Minibinder edits against bacterial phosphoheptose isomerase

The target is a bacterial phosphoheptose isomerase.

Target sequence: MLAHLHPHSLLAVDLDGTLCHSEYWGKGTPKPIKENIAIVKKLYFAGYHIVIYTARNPSFRMVTEHWLQKNGVWYHALVMGERKMGFDLLIDDKAINSKDFFDGNIWKQIMR

Starting binder, the first reference: QYYLKDRNSPIVIYFMDNLLELVSKFENGAESPEIVLAKVQGLIDEAETKSEDAFLVLQSQHREIERLAAQ

Predicted starting complex, target first:
Amino acid sequence: MLAHLHPHSLLAVDLDGTLCHSEYWGKGTPKPIKENIAIVKKLYFAGYHIVIYTARNPSFRMVTEHWLQKNGVWYHALVMGERKMGFDLLIDDKAINSKDFFDGNIWKQIMR
Amino acid sequence: QYYLKDRNSPIVIYFMDNLLELVSKFENGAESPEIVLAKVQGLIDEAETKSEDAFLVLQSQHREIERLAAQ
Repeated sequence: MLAHLHPHSLLAVDLDGTLCHSEYWGKGTPKPIKENIAIVKKLYFAGYHIVIYTARNPSFRMVTEHWLQKNGVWYHALVMGERKMGFDLLIDDKAINSKDFFDGNIWKQIMR
Repeated sequence: QYYLKDRNSPIVIYFMDNLLELVSKFENGAESPEIVLAKVQGLIDEAETKSEDAFLVLQSQHREIERLAAQ
């Protein structure tokens, strides 16, 4: 299914709703999705290039990096700002739903 | 990417943890901008004698929250 991925392929990984919960946040910091973070670490050490690609405001880059480091996220780059808008639906031919990828174990198809 | 001198020190972590919470509340609308700014100012006042790096980061973030709230 994902056999076209090469060693060192660039994986763009979302933050909100993917590496942290976005829904049960009333009054605190984003709660990590530890299972997904652990999988991203495995992908990192398998040789993929991990880019965290978030719609969060780039003015808050330092606190976003603090959260990633505090929660043990391994990544090569953090991309914020204008290229990733907040949207209600993504229609894209190169996207996969995060629940299918992580909960559905599709990530195992790209492990070598 | 930005570099915080001594970001692994307990004092910097303390301030960054508190700032992270306040920025999160501002972004998700859980607290009004006025309350968030007042709490960030309290952190600025606390940091002034404890950590220059935290002090500068907090001041920068206070200005950004003010700017965004005015939009």

All structures and effects on binding described here are computed predictions, not measurements.

1. What do D17Y and E27V do in the binder's first helix? Prediction: They are expected to hurt badly. In the reference, D17 hydrogen-bonds to target H66 and forms a salt bridge with target K70, while E27 rests against target F60. The mutant cannot be placed reliably on the target. Tyrosine lacks the charge that pairs with lysine, a plausible cost, though the valine may also contribute.

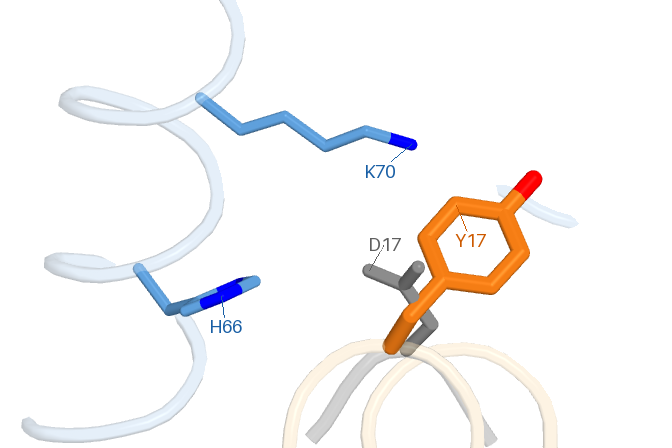
D17Y beside target H66 and K70, with the old side chain in gray, the new one in orange and target residues in blue. Here and below, any dashes link polar atoms that lie close in one sampled model; the text counts only contacts that most of the models share.

2. How does the binder fare with R7Y in its opening loop and F26M in helix 1? Prediction: This pair is expected to hurt greatly. Binder R7 donates a hydrogen bond to target Q69, and binder F26 lies against target F60. The mutant has no dependable bound structure. Losing arginine's polar tip or trading an aromatic ring for a flexible chain could each be responsible.

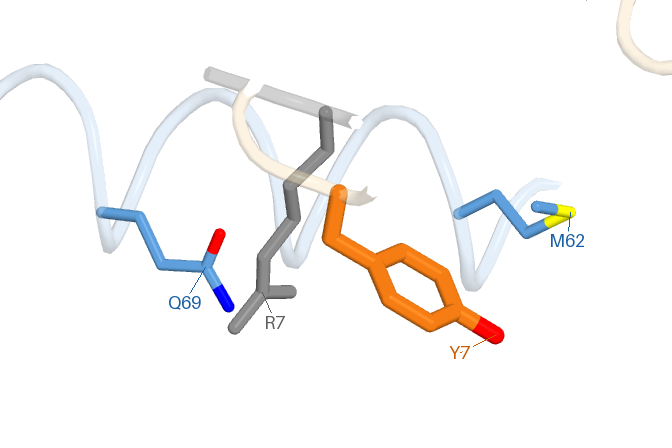
R7Y near target M62 and Q69, with the mutant laid onto the reference pose.

3. What if helix 1 takes S24E and F26L? Prediction: Expect them to hurt severely. Binder S24 only grazes the target loop at G28, T29 and P30, while binder F26 meets target F60. The mutant's position is uncertain. F26 has been replaced in two poor mutants, hinting that its ring matters, although a glutamate beside the loop may be unwelcome too.

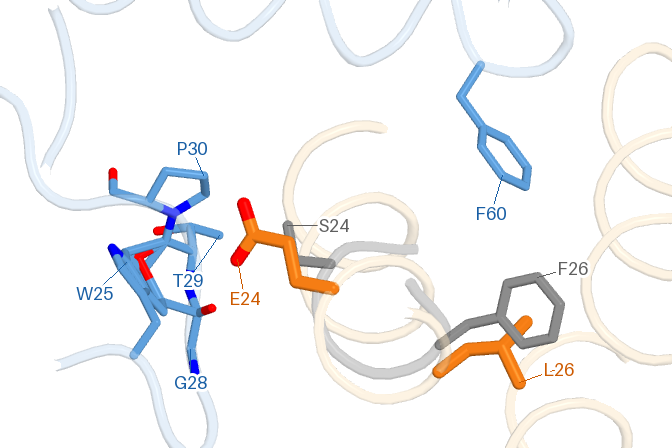
S24E and F26L near target W25, G28, T29, P30 and F60, with the mutant laid onto the reference pose.

4. What comes of V57F and H62Y in helix 3? Prediction: Together they are expected to help. Binder V57 touches target M62, and the larger F57 reaches target V63 as well, probably covering this nonpolar patch better. Binder position 62 has no consistent target contact with either side chain. Elsewhere, binder R7 gains target M62, L68 gains target N57, and E27 hydrogen-bonds to that asparagine's backbone, while binder Y2 and V23 ease away from target M62 and V63, respectively. This mutant becomes the reference.

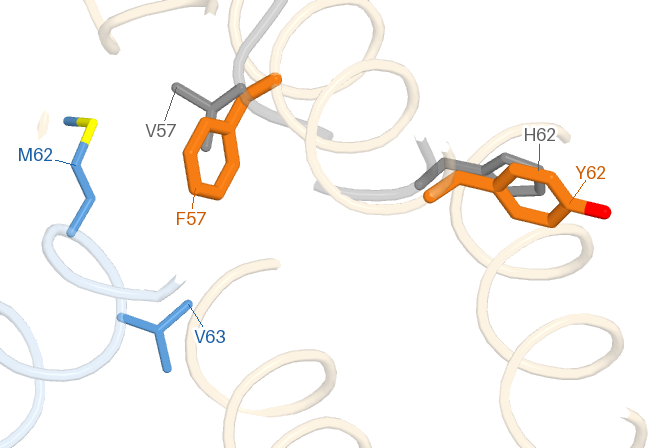
V57F and H62Y, shown with target M62 and V63.

5. How do E64D and I65L affect helix 3? Prediction: Conservative as they look, they are expected to hurt a great deal. Binder E64 touches target S59 and hydrogen-bonds to it. The shorter D64 keeps the touch but loses the bond, while binder L65 meets target F60 as isoleucine does. Reduced reach at position 64 is the visible explanation, though leucine's different shape could matter.

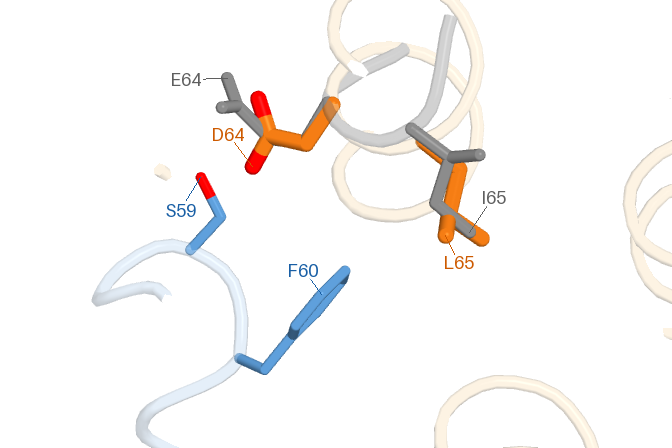
E64D and I65L beside target S59 and F60.

6. What happens with Y2Q in the opening loop and N28A in helix 1? Prediction: Binding is expected to stay about the same, so the reference stands. Binder position 2 only brushes target M62 before and after. Alanine gives up binder N28's contact with target Y24 and its hydrogen bond to the backbone of target E23, while binder V23 regains target V63. The asparagine's contacts appear dispensable.

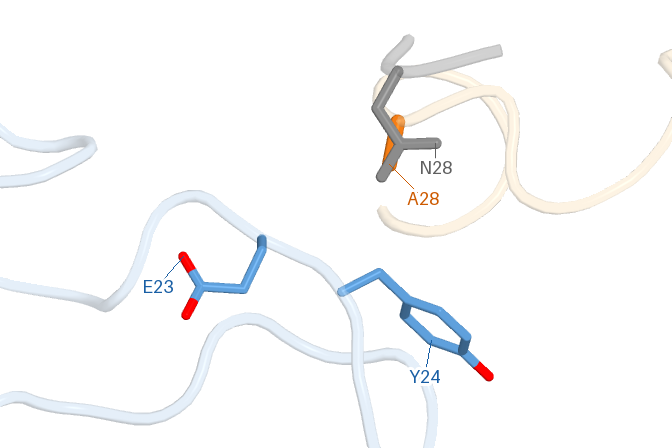
N28A near target E23 and Y24.

7. What is the effect of K25E in helix 1 with Q61G in helix 3? Prediction: They are expected to hurt heavily. Binder K25 hardly reaches target G26, whereas binder Q61 hydrogen-bonds to the backbone of target S59. No trustworthy complex emerges. Glycine removes the bonding side chain and tends to weaken helices, making it the likelier cause, but the charge reversal is not tested separately.

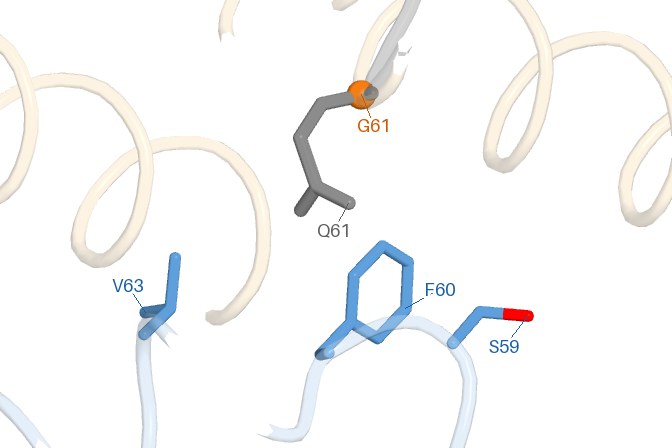
Q61G near target S59, F60 and V63, with the mutant laid onto the reference pose.

8. Where do L4T in the opening loop and I13A in helix 1 leave the binder? Prediction: Much worse off, as they are expected to hurt strongly. Binder L4 leans on target M62 and binder I13 on target H66. With both shortened, the binding arrangement becomes unclear. The loss of nonpolar surface against this target helix may be the reason.

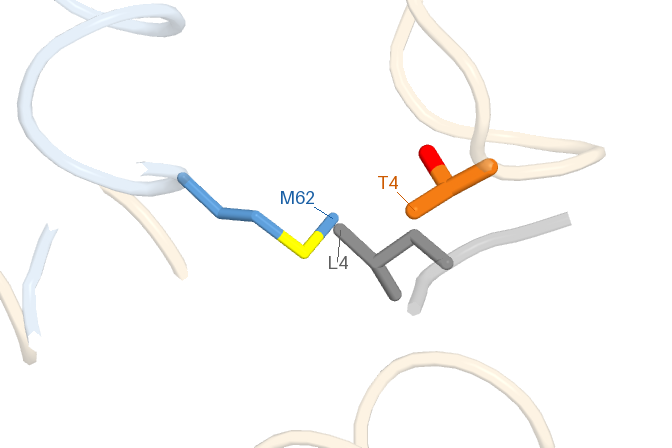
L4T beside target M62.

9. What follows from F57E and E64A in helix 3? Prediction: This combination is expected to hurt sharply. Binder E57 still touches target M62 but loses target V63, and it brings a charge to a nonpolar patch. Binder A64 cannot hydrogen-bond to target S59 and merely skims S59 and F60. Other contacts shift too, including loss of binder E27's bond to the target N57 backbone. Either edit could account for the decline.

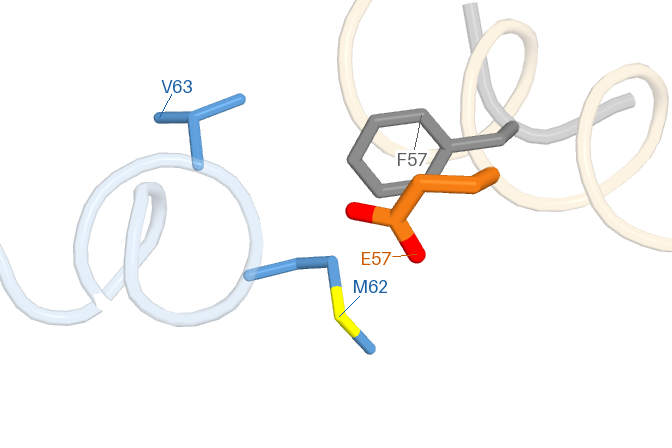
F57E near target M62 and V63.

10. What about R7I in the opening loop alongside D17Y in helix 1? Prediction: They are expected to hurt substantially. In the current reference, binder R7 touches target M62 and pairs with target E65, while binder D17 engages target H66 and K70. Both edits remove a salt-bridging charge, and the mutant finds no convincing placement. D17Y has now appeared in two poor mutants, though never alone.

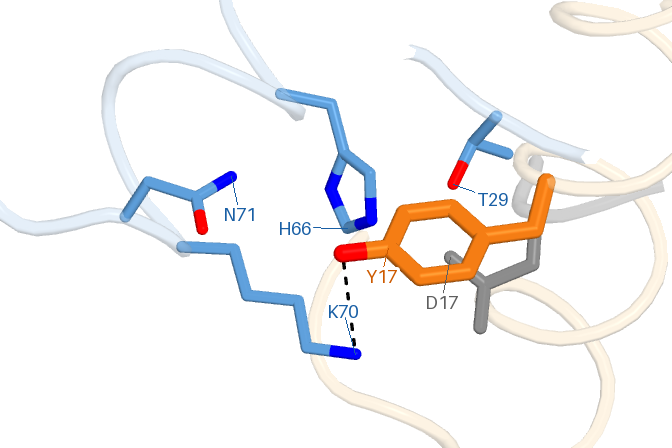
D17Y among target T29, H66, K70 and N71.

11. How does helix 1 respond to V23F and E27L? Prediction: The two are expected to hurt markedly. Binder V23 and E27 both contact target F60, and E27 also hydrogen-bonds to the backbone of target N57. The mutant's complex is too uncertain to interpret. Phenylalanine may crowd a space that suits valine, and leucine's side chain cannot supply a hydrogen bond.

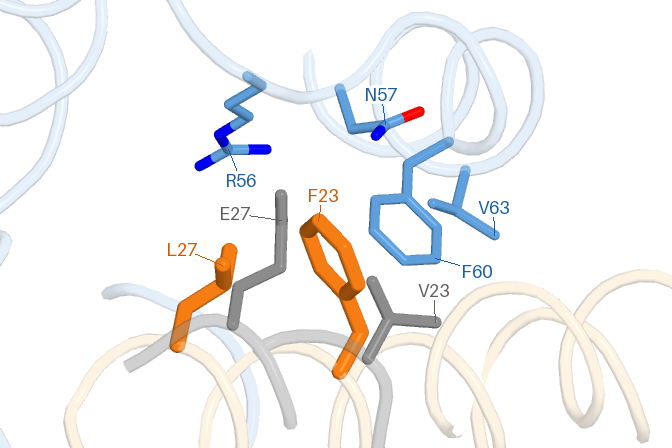
V23F and E27L near target R56, N57, F60 and V63.

12. What do L4P in the opening loop and V36I in helix 2 bring? Prediction: They are expected neither to help nor to hurt appreciably, and are not kept. Binder P4 preserves leucine's contact with target M62, suggesting that a nonpolar ring can serve in this loop. Binder position 36 stays off the interface, and binder V23 picks up target V63.

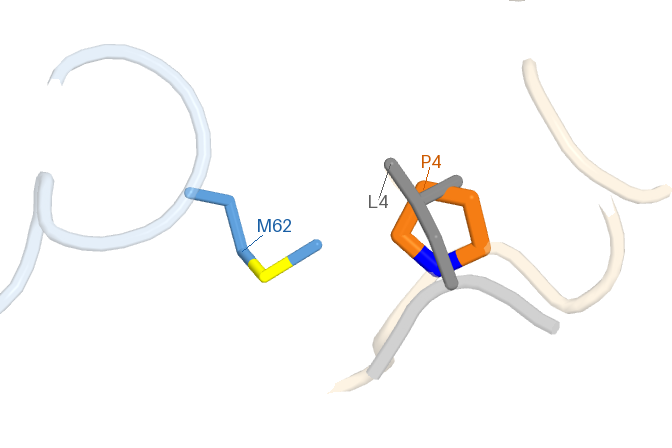
L4P beside target M62.

13. How does Q1M at the binder's N-terminus fare with V23L in helix 1? Prediction: The pair is expected to hurt considerably. Binder M1 reaches target S59, where glutamine has no regular contact, and binder L23 touches target V63 in addition to F60. These added contacts do not explain the outcome. Leucine may fit awkwardly here, but that is only an inference.

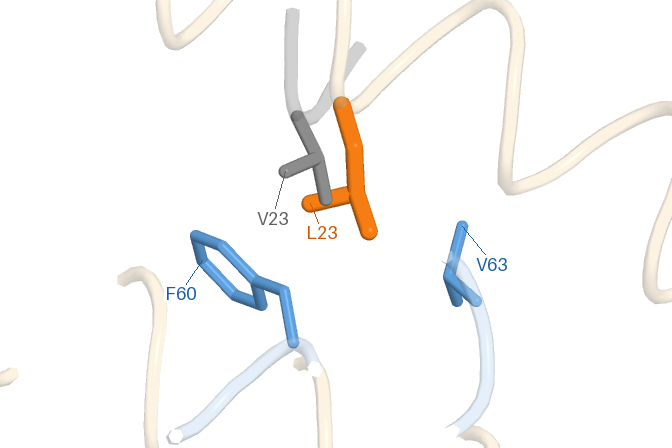
V23L beside target F60 and V63.

14. What happens when helix 2 takes V40L and helix 3 takes Y62H? Prediction: Little change in binding is expected, and the reference stays. Neither binder position engages the target consistently, before or after, although binder V23 again gains target V63. Since restoring histidine costs nothing evident, V57F probably supplies the benefit in mutant 4.

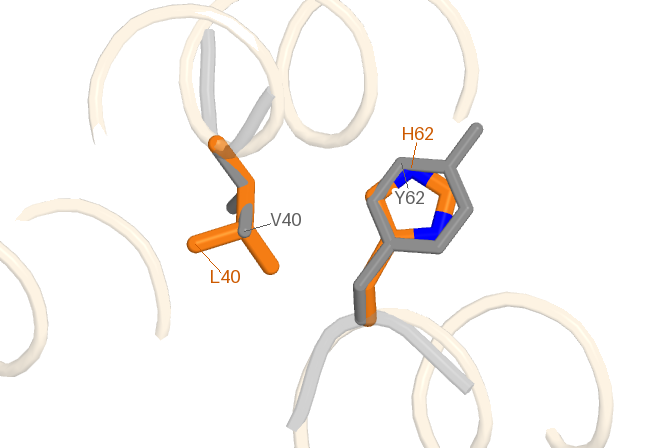
V40L and Y62H, with no target residue close enough to be drawn.

15. What is the result of E21Q in helix 1 and R67S in helix 3? Prediction: They are expected to hurt. Binder E21 lies against target K27 and G28, whereas Q21 only grazes target G28 and T29. Binder S67 loses arginine's hydrogen bond to target S59, and binder V23 gains target V63. Removing a negative charge near a lysine may be costly, but the two edits cannot be separated.

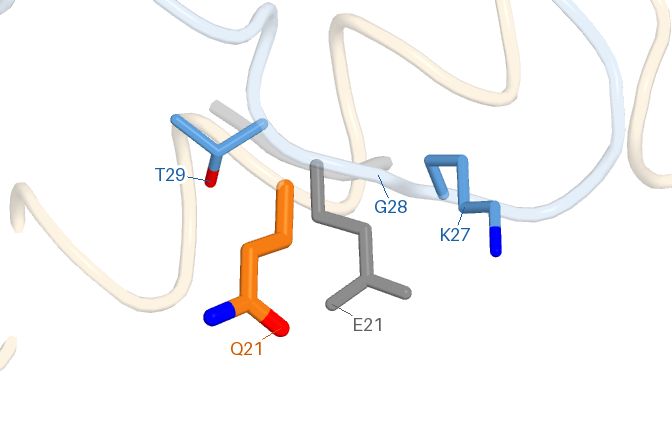
E21Q near target K27, G28 and T29.

16. What do L20D and V23F do to helix 1? Prediction: Expect these to hurt drastically. Binder L20 nestles among target T29, P30, V63 and W67, and binder V23 meets target F60. The mutant yields no credible docking arrangement. Burying aspartate in such a nonpolar pocket is likely to be unfavorable, and V23F is also present in another poor mutant.

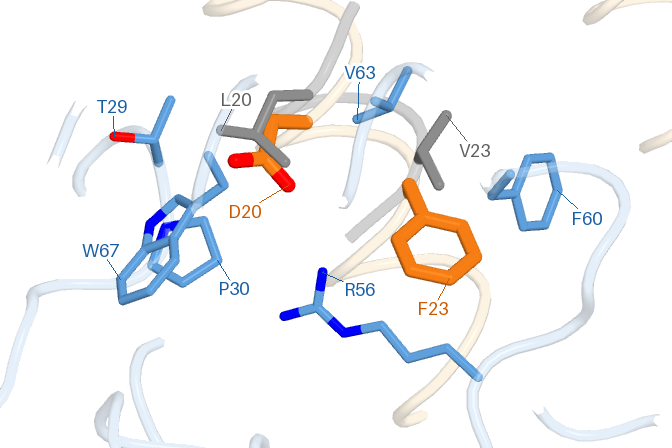
L20D and V23F among target T29, P30, R56, F60, V63 and W67.

17. How do D17E and S24I play out in helix 1? Prediction: They are expected to help. Binder E17 keeps the hydrogen bond to target H66 and the salt bridge with target K70, and its longer chain also lies against both and against target T29. Binder I24 settles onto target P30, which serine only brushes. Either gain could offset binder M16's lost contact with target M62 and binder R67's lost bond to target S59. Both edits enter the reference.

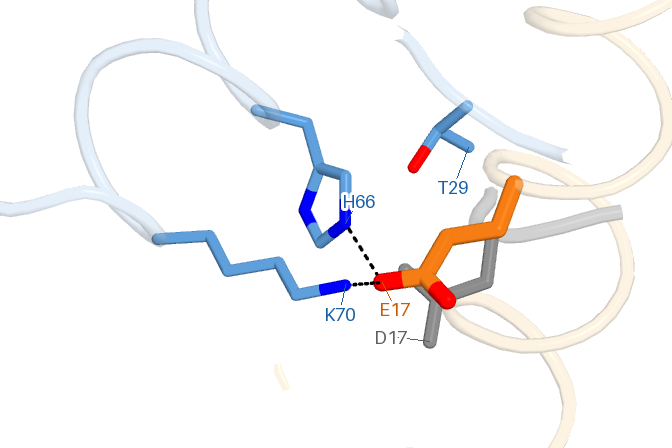
D17E near target T29, H66 and K70.

18. What if helix 1 now takes I24S and N28G? Prediction: This is expected to help, and the mutant becomes the reference. Binder position 24 trades its contact with target P30 for hydrogen bonds to the backbone of target Y24, G26, K27 and G28, and it also touches target W25 and G28. Binder position 28 stays marginal, brushing target S22 before and target G26 after. Binder K25 gains target K27 and G28, and binder E27 gains target W25, while binder R7 leaves target M62 and binder E17 and L20 leave target T29. Earlier references have S24 without these bonds, so glycine may give the target loop room to close around the serine.

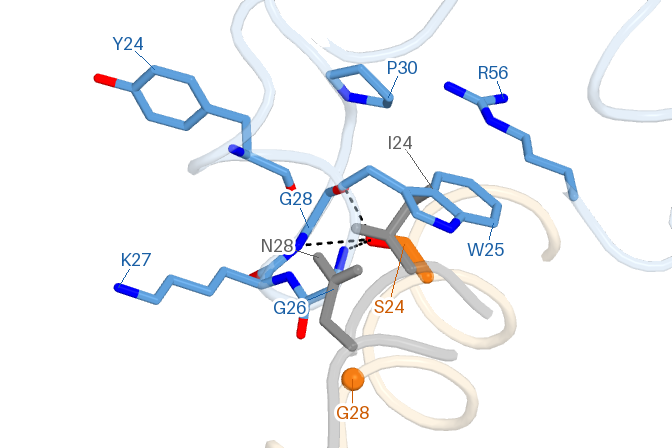
I24S and N28G beside target Y24, W25, G26, K27, G28, P30 and R56.

The best design overall is mutant 18, which differs from the start by D17E, N28G, V57F and H62Y. It has a confidently modelled interface and is predicted to bind far better than the starting design.

Final sequence: QYYLKDRNSPIVIYFMENLLELVSKFEGGAESPEIVLAKVQGLIDEAETKSEDAFLFLQSQYREIERLAAQ

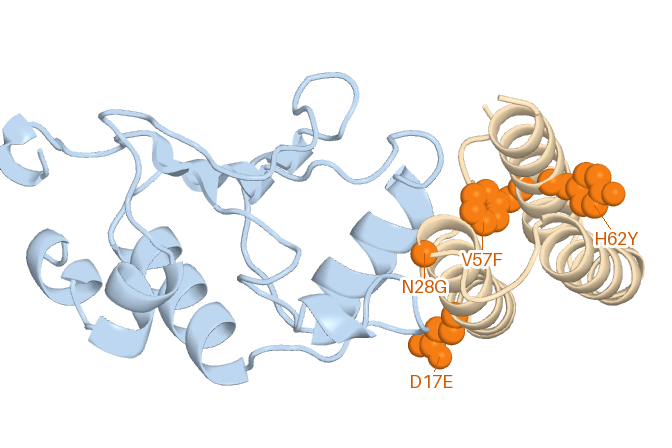
The final complex, with the target in pale blue, the binder in pale orange and side chains that differ from the start as orange spheres.

What does this target want from a binder? The predictions favor nonpolar cover for target M62, V63, H66 and W67, supplied by binder Y3, L4, I13, M16, L19, L20 and an aromatic F57. Around target F60, they favor a compact valine at binder position 23, together with F26, E27, I65 and L68.

Around that core, they favor polar side chains with matching charge and enough reach: binder E17 for target H66 and K70, binder R7 for target E65, and binder Q61 and E64 for target S59. The target loop from Y24 to G28 offers backbone hydrogen bonds to a small serine at binder position 24, seen when binder position 28 is glycine. Binder positions 2, 36, 40 and 62 appear tolerant of the edits tried.

The predictions argue against placing a charge at binder position 20 or 57, enlarging V23, replacing F26, removing the charge at 7 or 17, or shortening Q61 or E64. Because every mutant carries a pair of edits, these position-by-position preferences remain inferences.